Client: The site on this copper-binding protein mixes exposed arginines and threonines with a greasy stretch of tryptophan, proline and methionine. How can an antibody Fv satisfy both kinds of chemistry?

The target: MKTRYLYATLLLALTFGAQAETMPGMAMEDMQTQQAAATATAEGTVKAIAPDRASITVAHGAVPTLRWPPMTMRFKITPEQSHGLTVGDRVTFDFRVDAGAASIVAIRRQ

The starting Fv: VH: QVQLQQPGAELVKPGASVKVSCKASGYTFTDHPTYWVKQRPGQGLEWIGRIDPFSGDTNYNQKFKGKATLTVDKSSSTAYMQLSSLTSEDSAVYYCAIPDYSSGPPPFYWGQGTSVTVSS VL: DIVMTQSQKFMSTSVGDRVSVTCKASQNIGIYVAWYQQKPGQSPKALIYSADIRASGVPDRFTGSGSGTDFTLTISNVQSEDLAEYFCQQLFSEPTTFGAGTKLELK

Structure prediction before any mutation:
């Protein structure tokens, strides 16, 4: 079965440098607007941390915004974000799901 | 495409043990818990437990503690359920299953089932 | 443990009918219910999850409804291939539990 994702990608490209003088807040910018899947928030207990600290397993509560039940699953994380986490920690975290993979955006111990 | 391959049947004697396999393909095995469910004729479905293939973390239905042991072999993407001290009450079809997705609440995707028959 | 009760073990129907299979939870489980179809000799196949979301490839004649403790699977315009057993499952807490099933039979 396939996982359904709903996300919007808005690509705005600004290809000109501003020649303007005194336009406050105006700058030449290369805009790549990439609209990832919406972030969601969950709470849970860390059940496992990979040896390389690049993923964790969390027994999380329901995620109402995604209509997810409570469940235990693996989330990708950076070693920096996972620094200081231990098995058994209660956490609150924001995550994003893309193409069947869940990635931590922000995490904190409770 | 997701596939959970189970042997079709196992015939075993009372008091023995049996180990039922569930070979996964079509997804990253370590990203999803593997669930095990028992179905006896006319008795409906009973959750046995789940295992996180990455960490080996398990949670068992209290009814099956001491009866079932869940393990995985990551290198072959295979989950296992061992049933010990078999009795006629253990004769059933046993399914492995996974939550089918990452963006919404999953229904389970199920293996084909293994018919375990305990007879003398 | 949360008990899921399907009070009708059997329901008789005819092709073209509308039928409703009910499931009652022993406590409030929000929307965290799934429905499965099972035919003899086959594994369960997902129909509905989160109370009212159809699984991929499931015909529009299958709809789910309810929240809290009372849930319904409705099959409109029953087809001969819909004659099967239907189970609900709660996914609110472990152990995840199932209703005993409802067999849909031809009159």
């Amino acid at each position: 079965m396939k996982t359904r994702y709903l996300y919007a990608t808005l690509l705005l490209a600004l290809t000109f440098g501003a020649q303007a003088e005194t336009m406050p807040g105006m700058a030449m910018e290369d805009m790549q607007t990439q609209q990832a899947a919406a972030t969601a928030t969950a709470e849970g207990t860390v059940k496992a941390i990979a040896p390389d600290r690049a993923s964790i397993t969390v027994a999380h509560g329901a995620v109402p915004t995604l209509r997810w039940p409570p469940m235990t699953m693996r989330f990708k994380i950076t070693p920096e974000q996972s620094h200081g986490l231990t098995v058994g920690d209660r956490v609150t975290f924001d995550f994003r799901v893309d193409a069947g993979a869940a990635s931590i955006v922000a995490i904190r111990r409770q | 495409q997701v596939q959970l391959q189970q042997p079709g049947a196992e015939l075993v004697k009372p008091g023995a043990s049996v180990k039922v396999s569930c070979k996964a393909s079509g997804y990253t095995f370590t990203d999803h818990p593997t669930y095990w469910v028992k179905q006896r004729p006319g008795q409906g479905l009973e959750w046995i437990g789940r295992i996180d293939p990455f960490s080996g973390d398990t949670n068992y239905n209290q009814k099956f503690k001491g009866k079932a042991t869940l393990t995985v072999d990551k290198s072959s993407s295979t989950a296992y359920m061992q049933l010990s001290s078999l009795t006629s009450e253990d004769s059933a079809v046993y399914y492995c299953a996974i939550p089918d997705y990452s963006s919404g609440p999953p229904p389970f995707y199920w293996g084909q089932g293994t018919s375990v028959t305990v007879s003398s | 443990d949360i008990v899921m009760t399907q009070s009708q073990k059997f329901m008789s129907t005819s092709v073209g009918d509308r039928v409703s299979v009910t499931c009652k939870a022993s406590q409030n489980i929000g929307i965290y219910v799934a429905w499965y179809q099972q035919k003899p000799g086959q594994s369960p196949k997902a129909l509905i999850y989160s109370a009212d979301i159809r699984a991929s490839g499931v015909p529009d004649r299958f709809t789910g409804s309810g929240s809290g403790t009372d849930f319904t699977l409705t099959i409109s315009n029953v087809q001969s291939e819909d004659l099967a057993e239907y189970f609900c499952q709660q996914l609110f807490s472990e152990p995840t539990t199932f209703g005993a099933g409802t067999k849909l039979e031809l009159k």

Consultant: That depends on where each side chain lands. All structures and binding verdicts here are computed from models, not measured. Numbering runs sequentially along each chain; antibody residues carry VH or VL, and unlabelled residues are the target's. Each step is compared with the reference, the best design so far.

Client: VH D57 grazes K47, while VL Y32 lies against A62, W68 and P69. Is binding impaired by VH D57Y with VL Y32A?

Consultant: Yes, severely, the prediction says. No credible complex emerges. Alanine removes a broad ring from the target's loop, a plausible cause, though the VH change could contribute.

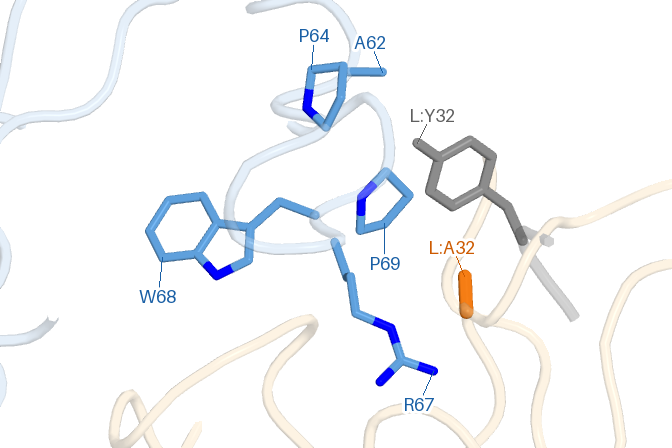
VL Y32A beside A62, W68 and P69, with the old side chain gray, the new one orange and target residues blue. These views use one predicted model apiece and draw its polar contacts as dashes; the text follows the consensus of the predictions, so the two can differ.

Client: VH R50 touches and hydrogen-bonds to T72. Is binding enhanced by VH R50G together with VL Y32F, at that same loop-facing tyrosine?

Consultant: No, it is predicted to diminish. The pose moves, and phenylalanine retains the tyrosine's contacts while glycine loses T72. That suggests the missing arginine matters, but the missing hydroxyl may too.

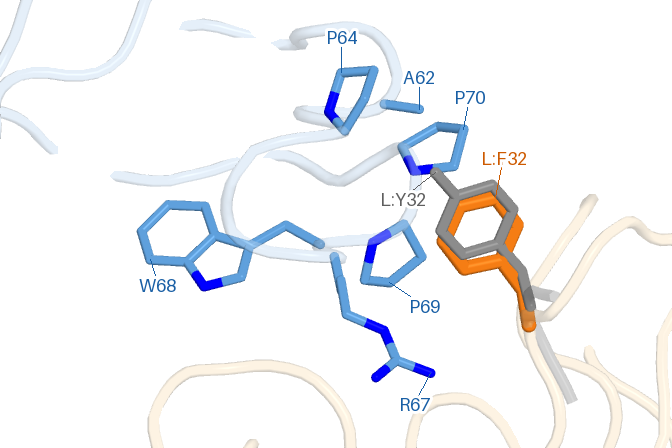
VL Y32F near A62, W68 and P69.

Client: VH P105 rests on W68, which VL Y32 also touches. What happens to binding with VH P105H and VL Y32L?

Consultant: It likely drops steeply, and the model finds no dependable pose. Both changes replace rings that meet W68, so either could spoil the fit.

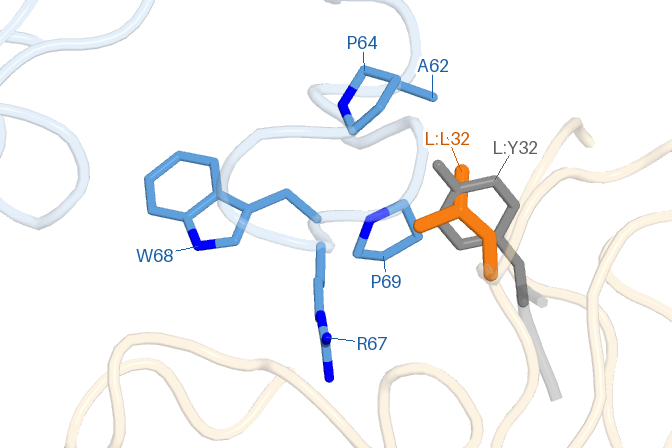
VL Y32L near A62, W68 and P69.

Client: VL F92 only brushes P70. Would VL F92W hurt how the antibody sticks?

Consultant: No, it should help, actually. Tryptophan settles against P70, probably because its larger face reaches a proline ring that phenylalanine scarcely covers. This becomes the reference.

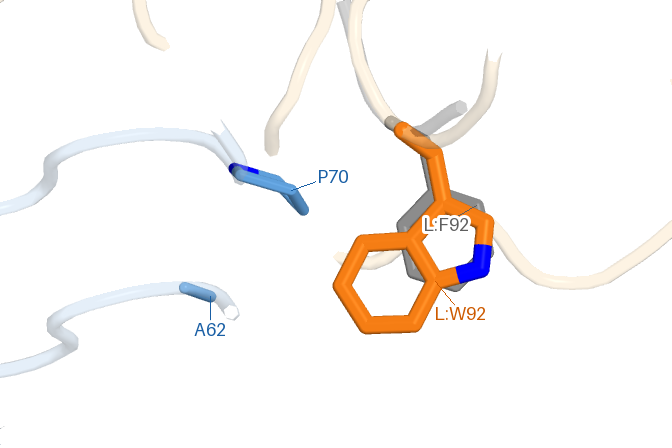
VL F92W near A62 and P70.

Client: VH D31 forms a salt bridge with R74, and VH D52 touches and hydrogen-bonds to T57. Is binding impaired by VH D31Y with VH D52K?

Consultant: Yes, the predicted loss is large, with no trustworthy pose. Removing both acids and adding a positive charge near R74 may be unfavorable, as may the tyrosine's bulk.

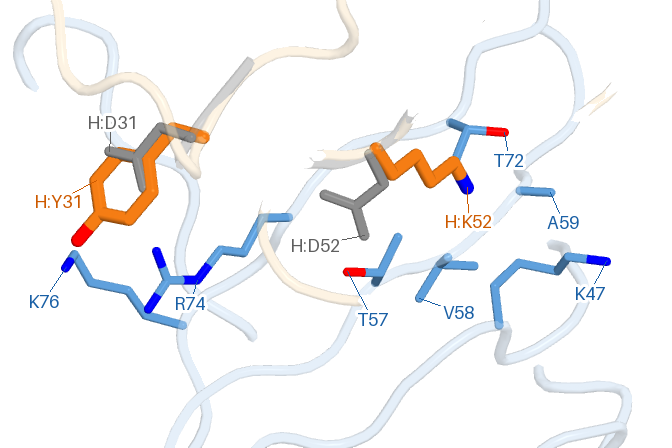
VH D31Y and VH D52K, laid onto the earlier design's pose, near T57, R74 and K76.

Client: VH F54 lies against A50 and R74. VL S50 nestles against R67, with hydrogen bonds involving both backbones. Is binding enhanced by VH F54I plus VL S50R?

Consultant: No, it is predicted to fall sharply, leaving no reliable complex. A bulky cation beside R67 could crowd and repel it, although the lost phenylalanine ring remains a suspect.

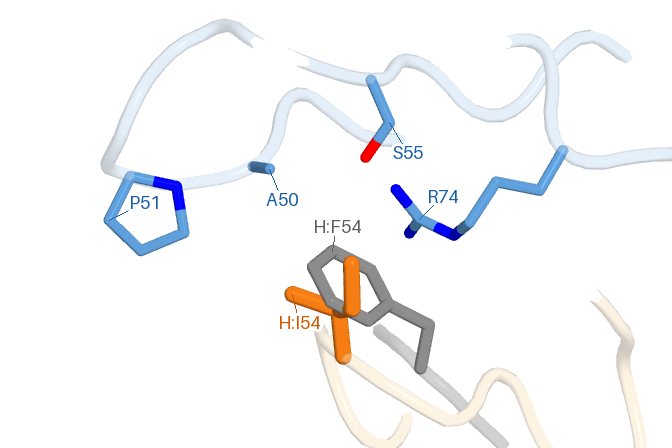
VH F54I near A50, S55 and R74.

Client: VH P33 skims T72, and VH P99 has no persistent target contact. What happens to binding with VH P33N and VH P99L?

Consultant: It likely goes up. Asparagine hydrogen-bonds to the T72 backbone, and leucine meets M71. Elsewhere, VH D31 adds a salt bridge to K76, VH H32 bonds to the G100 backbone, and VH T30 now bonds to R74 through its own backbone. An amide suits exposed strand backbone and leucine suits methionine, so either may help. Both enter the reference.

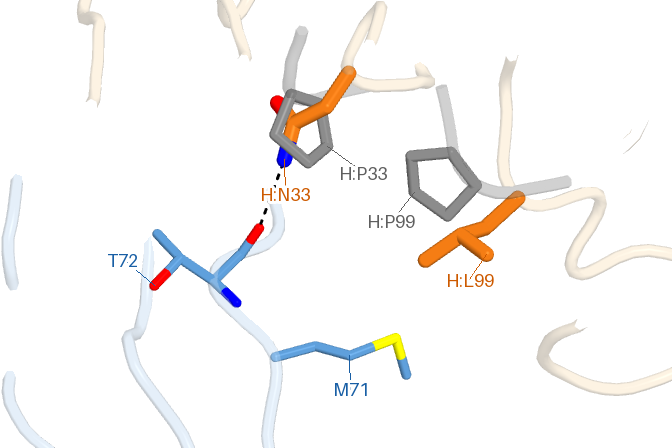
VH P33N and VH P99L beside M71 and T72.

Client: VH D31 now pairs with R74 and K76, while VH D52 scarcely reaches T57. Would VH D31N with VH D52E hurt binding?

Consultant: No, an improvement is predicted, and both are kept. Asparagine trades the salt bridges for a hydrogen bond to R74 and contact with A101. Glutamate hydrogen-bonds to T57 and lies against it and M73. The pose adjusts, bringing VH S55 into a bond with T57 and VH F54 against the target's S55. Glutamate's extra reach may help, though its share isn't isolated.

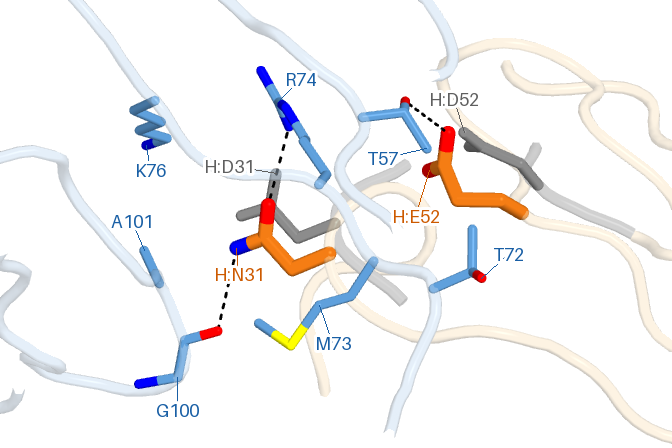
VH D31N and VH D52E near T57, M73, R74 and A101.

Client: VL Y32 now spans A62, R67, W68 and P69, and hydrogen-bonds to the W68 backbone. Is binding impaired by VL Y32I alone?

Consultant: Yes, heavily, in the model. Isoleucine only grazes R67 and W68. The pose moves, breaking the bond from VH S55 to T57, and a new salt bridge from VH D57 to K47 doesn't compensate. Hydrophobicity alone seems insufficient; this loop apparently needs a broad, flat ring.

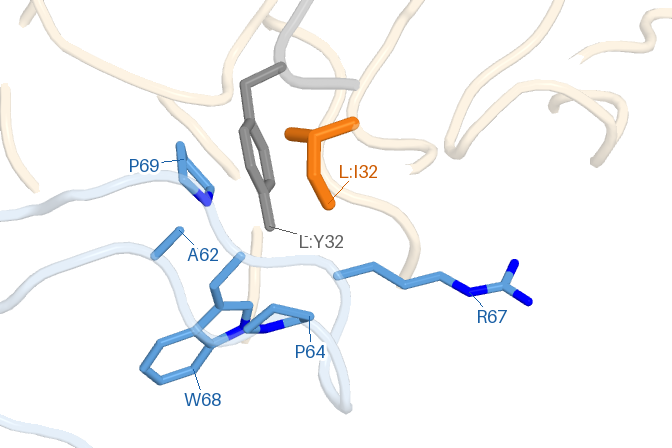
VL Y32I near R67, W68 and P69.

Client: VH Y101 sits against W68 and M73, and VL L91 against P69. Is binding enhanced by VH Y101P with VL L91V?

Consultant: No, the prediction is weaker binding. In a shifted pose, valine still touches P69, but proline makes no lasting contact and VH N31 leaves A101. Uncovering W68 and M73 is the likelier cost.

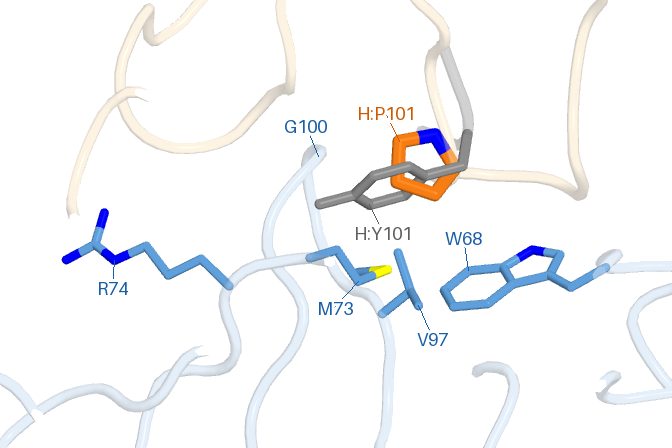
VH Y101P near W68 and M73.

Client: VH S55 hydrogen-bonds to T57, and VL W92 covers P70. What happens to binding with VH S55A and VL W92G?

Consultant: It likely goes down. The pose shifts, with alanine just skimming A48 and T57, and glycine hardly reaching P70. Losing tryptophan's face fits the earlier result there, but the serine hydroxyl disappears too.

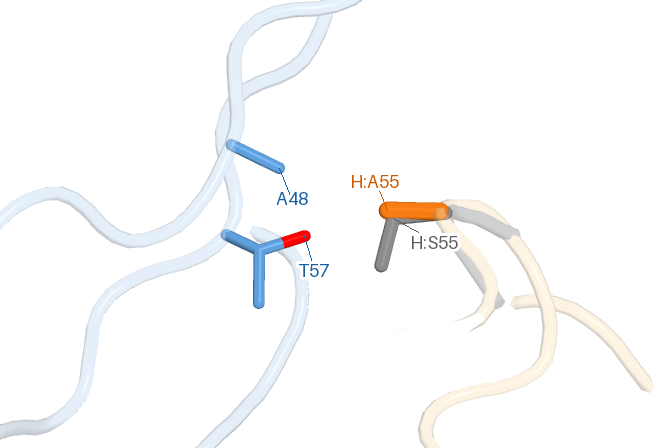
VH S55A near A48 and T57.

Client: VH T30 hydrogen-bonds to R74, and VH S102 grazes G100. Would VH T30V with VH S102A hurt binding?

Consultant: No, likely no real effect, so the reference stands. Valine merely brushes R74, and alanine brushes W68 and G100. As the pose moves, VH Y101 gains P69 and M71 while VH N31 loses A101. Those trades may offset the lost bond.

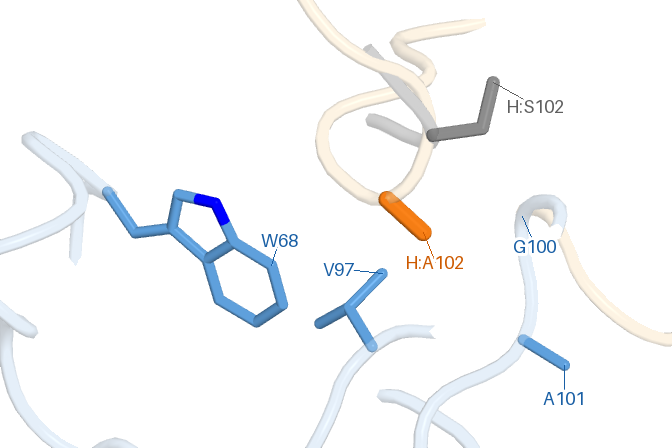
VH S102A near W68 and G100.

Client: VH N33 bonds to the T72 backbone, and VL S50 still holds R67. Is binding impaired by VH N33Y with VL S50G?

Consultant: Yes, a major loss is expected. Tyrosine touches T72 without the backbone bond, and glycine nearly lets go of R67. The shifted pose also separates VH R50 from T72, VH E52 from M73, and VH F54 from the target's S55. Both small polar residues seem to position their neighbors, though their effects are entangled.

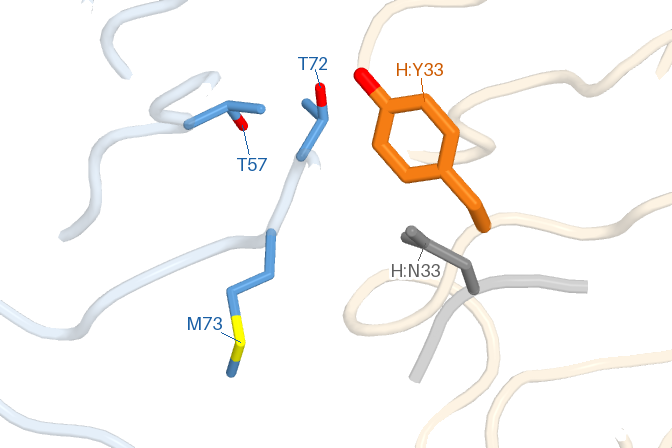
VH N33Y near T57, T72 and M73.

Client: VH E52 bonds to T57 and touches M73; VH F54 contacts A50, S55 and R74. Is binding enhanced by VH E52L with VH F54D?

Consultant: No, it is predicted to be essentially unaltered, and neither is kept. Leucine lies against T57, M73 and R74, while aspartate bonds to S55 and forms a salt bridge with R74. VH R50 gains a bond to T72, but those from VH T30 to R74 and VL Y32 to W68 vanish. The acidic and hydrophobic roles seem able to swap places.

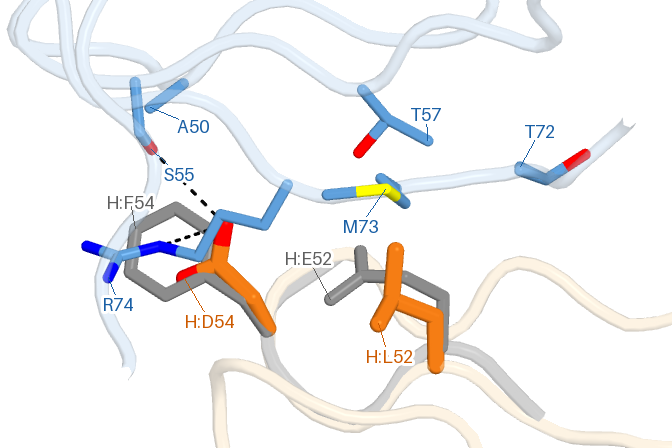
VH E52L and VH F54D near S55, T57, M73 and R74.

Client: VL Y32 covers A62 and the R67 to P69 stretch, and VL I53 leans on R67. What happens to binding with VL Y32W and VL I53L?

Consultant: It likely stays put, as does the reference. In an adjusted pose, tryptophan extends that coverage to P70 but lacks the W68 backbone bond, and leucine keeps R67. This supports the idea that aromatic shape matters more than the hydroxyl.

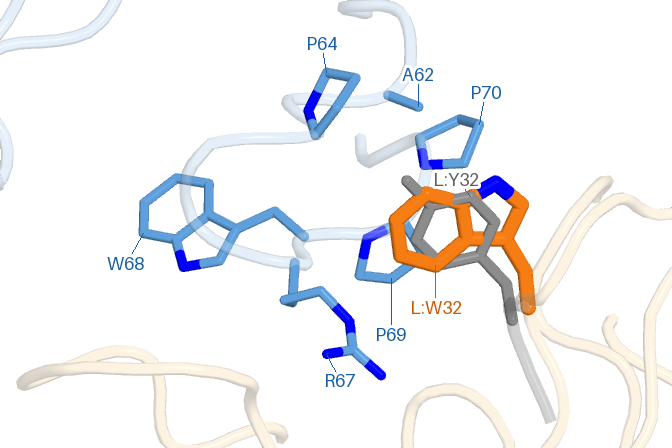
VL Y32W near A62, R67, W68, P69 and P70.

Client: VH G104 lightly touches W68, and VL D52 forms a salt bridge with R67. Would VH G104W with VL D52Q hurt binding?

Consultant: No, little difference is predicted, and the reference holds. The pose moves; glutamine disengages, while tryptophan lies against R67. An aromatic face on arginine may make up for the salt bridge, or that bridge may contribute little.

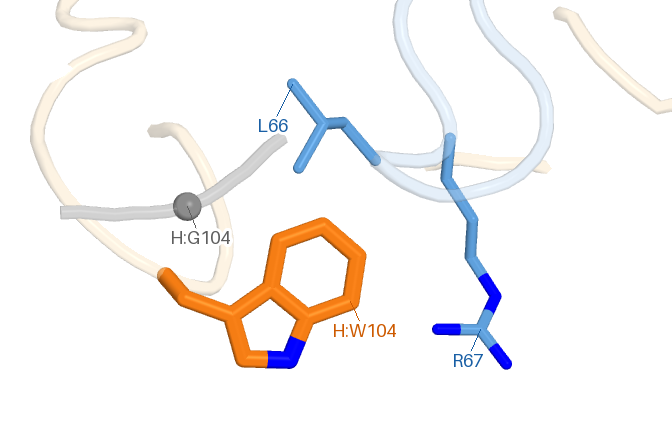
VH G104W near L66 and R67.

Client: Back to VH S55, which hydrogen-bonds to T57. Is binding impaired by VH S55R alone?

Consultant: Yes, the computed loss is large. Arginine reaches A48 and A50, but the pose shifts, VH E52 loses T57, and VH T30 loses its R74 bond. A long cation apparently disrupts a network that a small hydroxyl fits.

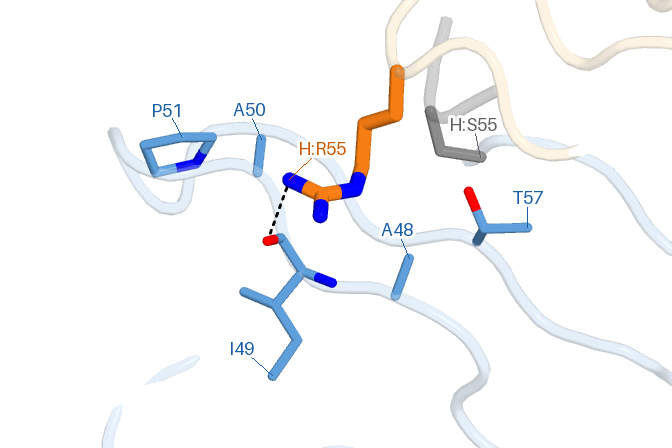
VH S55R near A48, A50 and T57.

Client: VH Y101 contacts W68 and M73, while VH F108 has no consistent target contact. Is binding enhanced by VH Y101H with VH F108M?

Consultant: Yes, it is predicted to strengthen, and both are kept. Histidine retains W68 and M73 and adds G100, bonding to its backbone. With the pose adjusted, VH N31 meets G100, VH P106 meets W68, and the VH G104 backbone bonds to W68. A compact polar ring plausibly suits this spot. Methionine stays off the target, so contacts don't explain any part it plays.

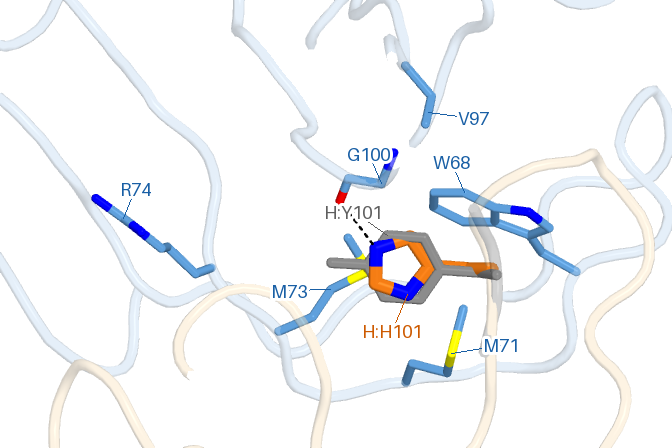
VH Y101H near W68, M73 and G100.

Client: Which design is best overall?

Consultant: The one carrying VL F92W and VH D31N, P33N, D52E, P99L, Y101H and F108M. It is predicted to bind far better than the start, with a confidently modelled interface.

Its sequence: VH: QVQLQQPGAELVKPGASVKVSCKASGYTFTNHNTYWVKQRPGQGLEWIGRIEPFSGDTNYNQKFKGKATLTVDKSSSTAYMQLSSLTSEDSAVYYCAILDHSSGPPPMYWGQGTSVTVSS VL: DIVMTQSQKFMSTSVGDRVSVTCKASQNIGIYVAWYQQKPGQSPKALIYSADIRASGVPDRFTGSGSGTDFTLTISNVQSEDLAEYFCQQLWSEPTTFGAGTKLELK

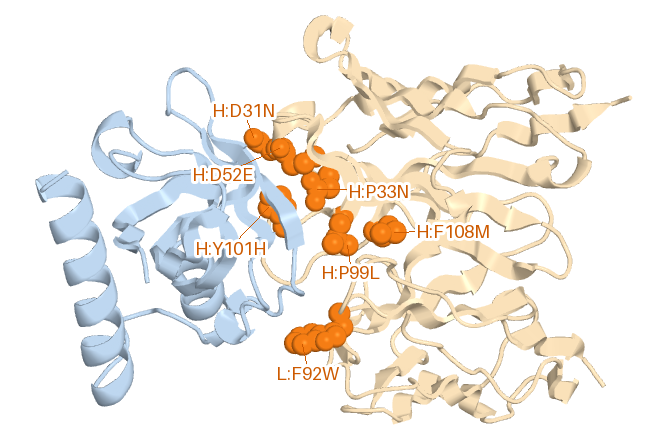
The final complex, with the target pale blue, the binder pale orange and side chains that differ from the start as orange spheres.

Client: So what does this target want from a binder?

Consultant: The predictions favor rings against the R67 to P70 loop: tyrosine or tryptophan at VL 32, tryptophan at VL 92, and histidine at VH 101, between W68 and G100. They favor a small serine at VL 50 beside R67, with VL D52 supplying an apparently replaceable salt bridge.

Along the strands, they favor asparagine at VH 33 for the T72 backbone, leucine at VH 99 for M71, arginine at VH 50 against T72, and serine at VH 55 for T57. Near R74, neutral asparagine serves at VH 31, while VH 52 and 54 can share an acid and a hydrophobic side chain in either order. Most of these preferences rest on paired changes, so they are tentative.

The clearest things to avoid, each predicted to be costly alone, are an aliphatic side chain like isoleucine at VL 32 and arginine at VH 55. Paired changes also argue against adding positive charge at VH 52 or VL 50, or stripping contacting side chains down to glycine.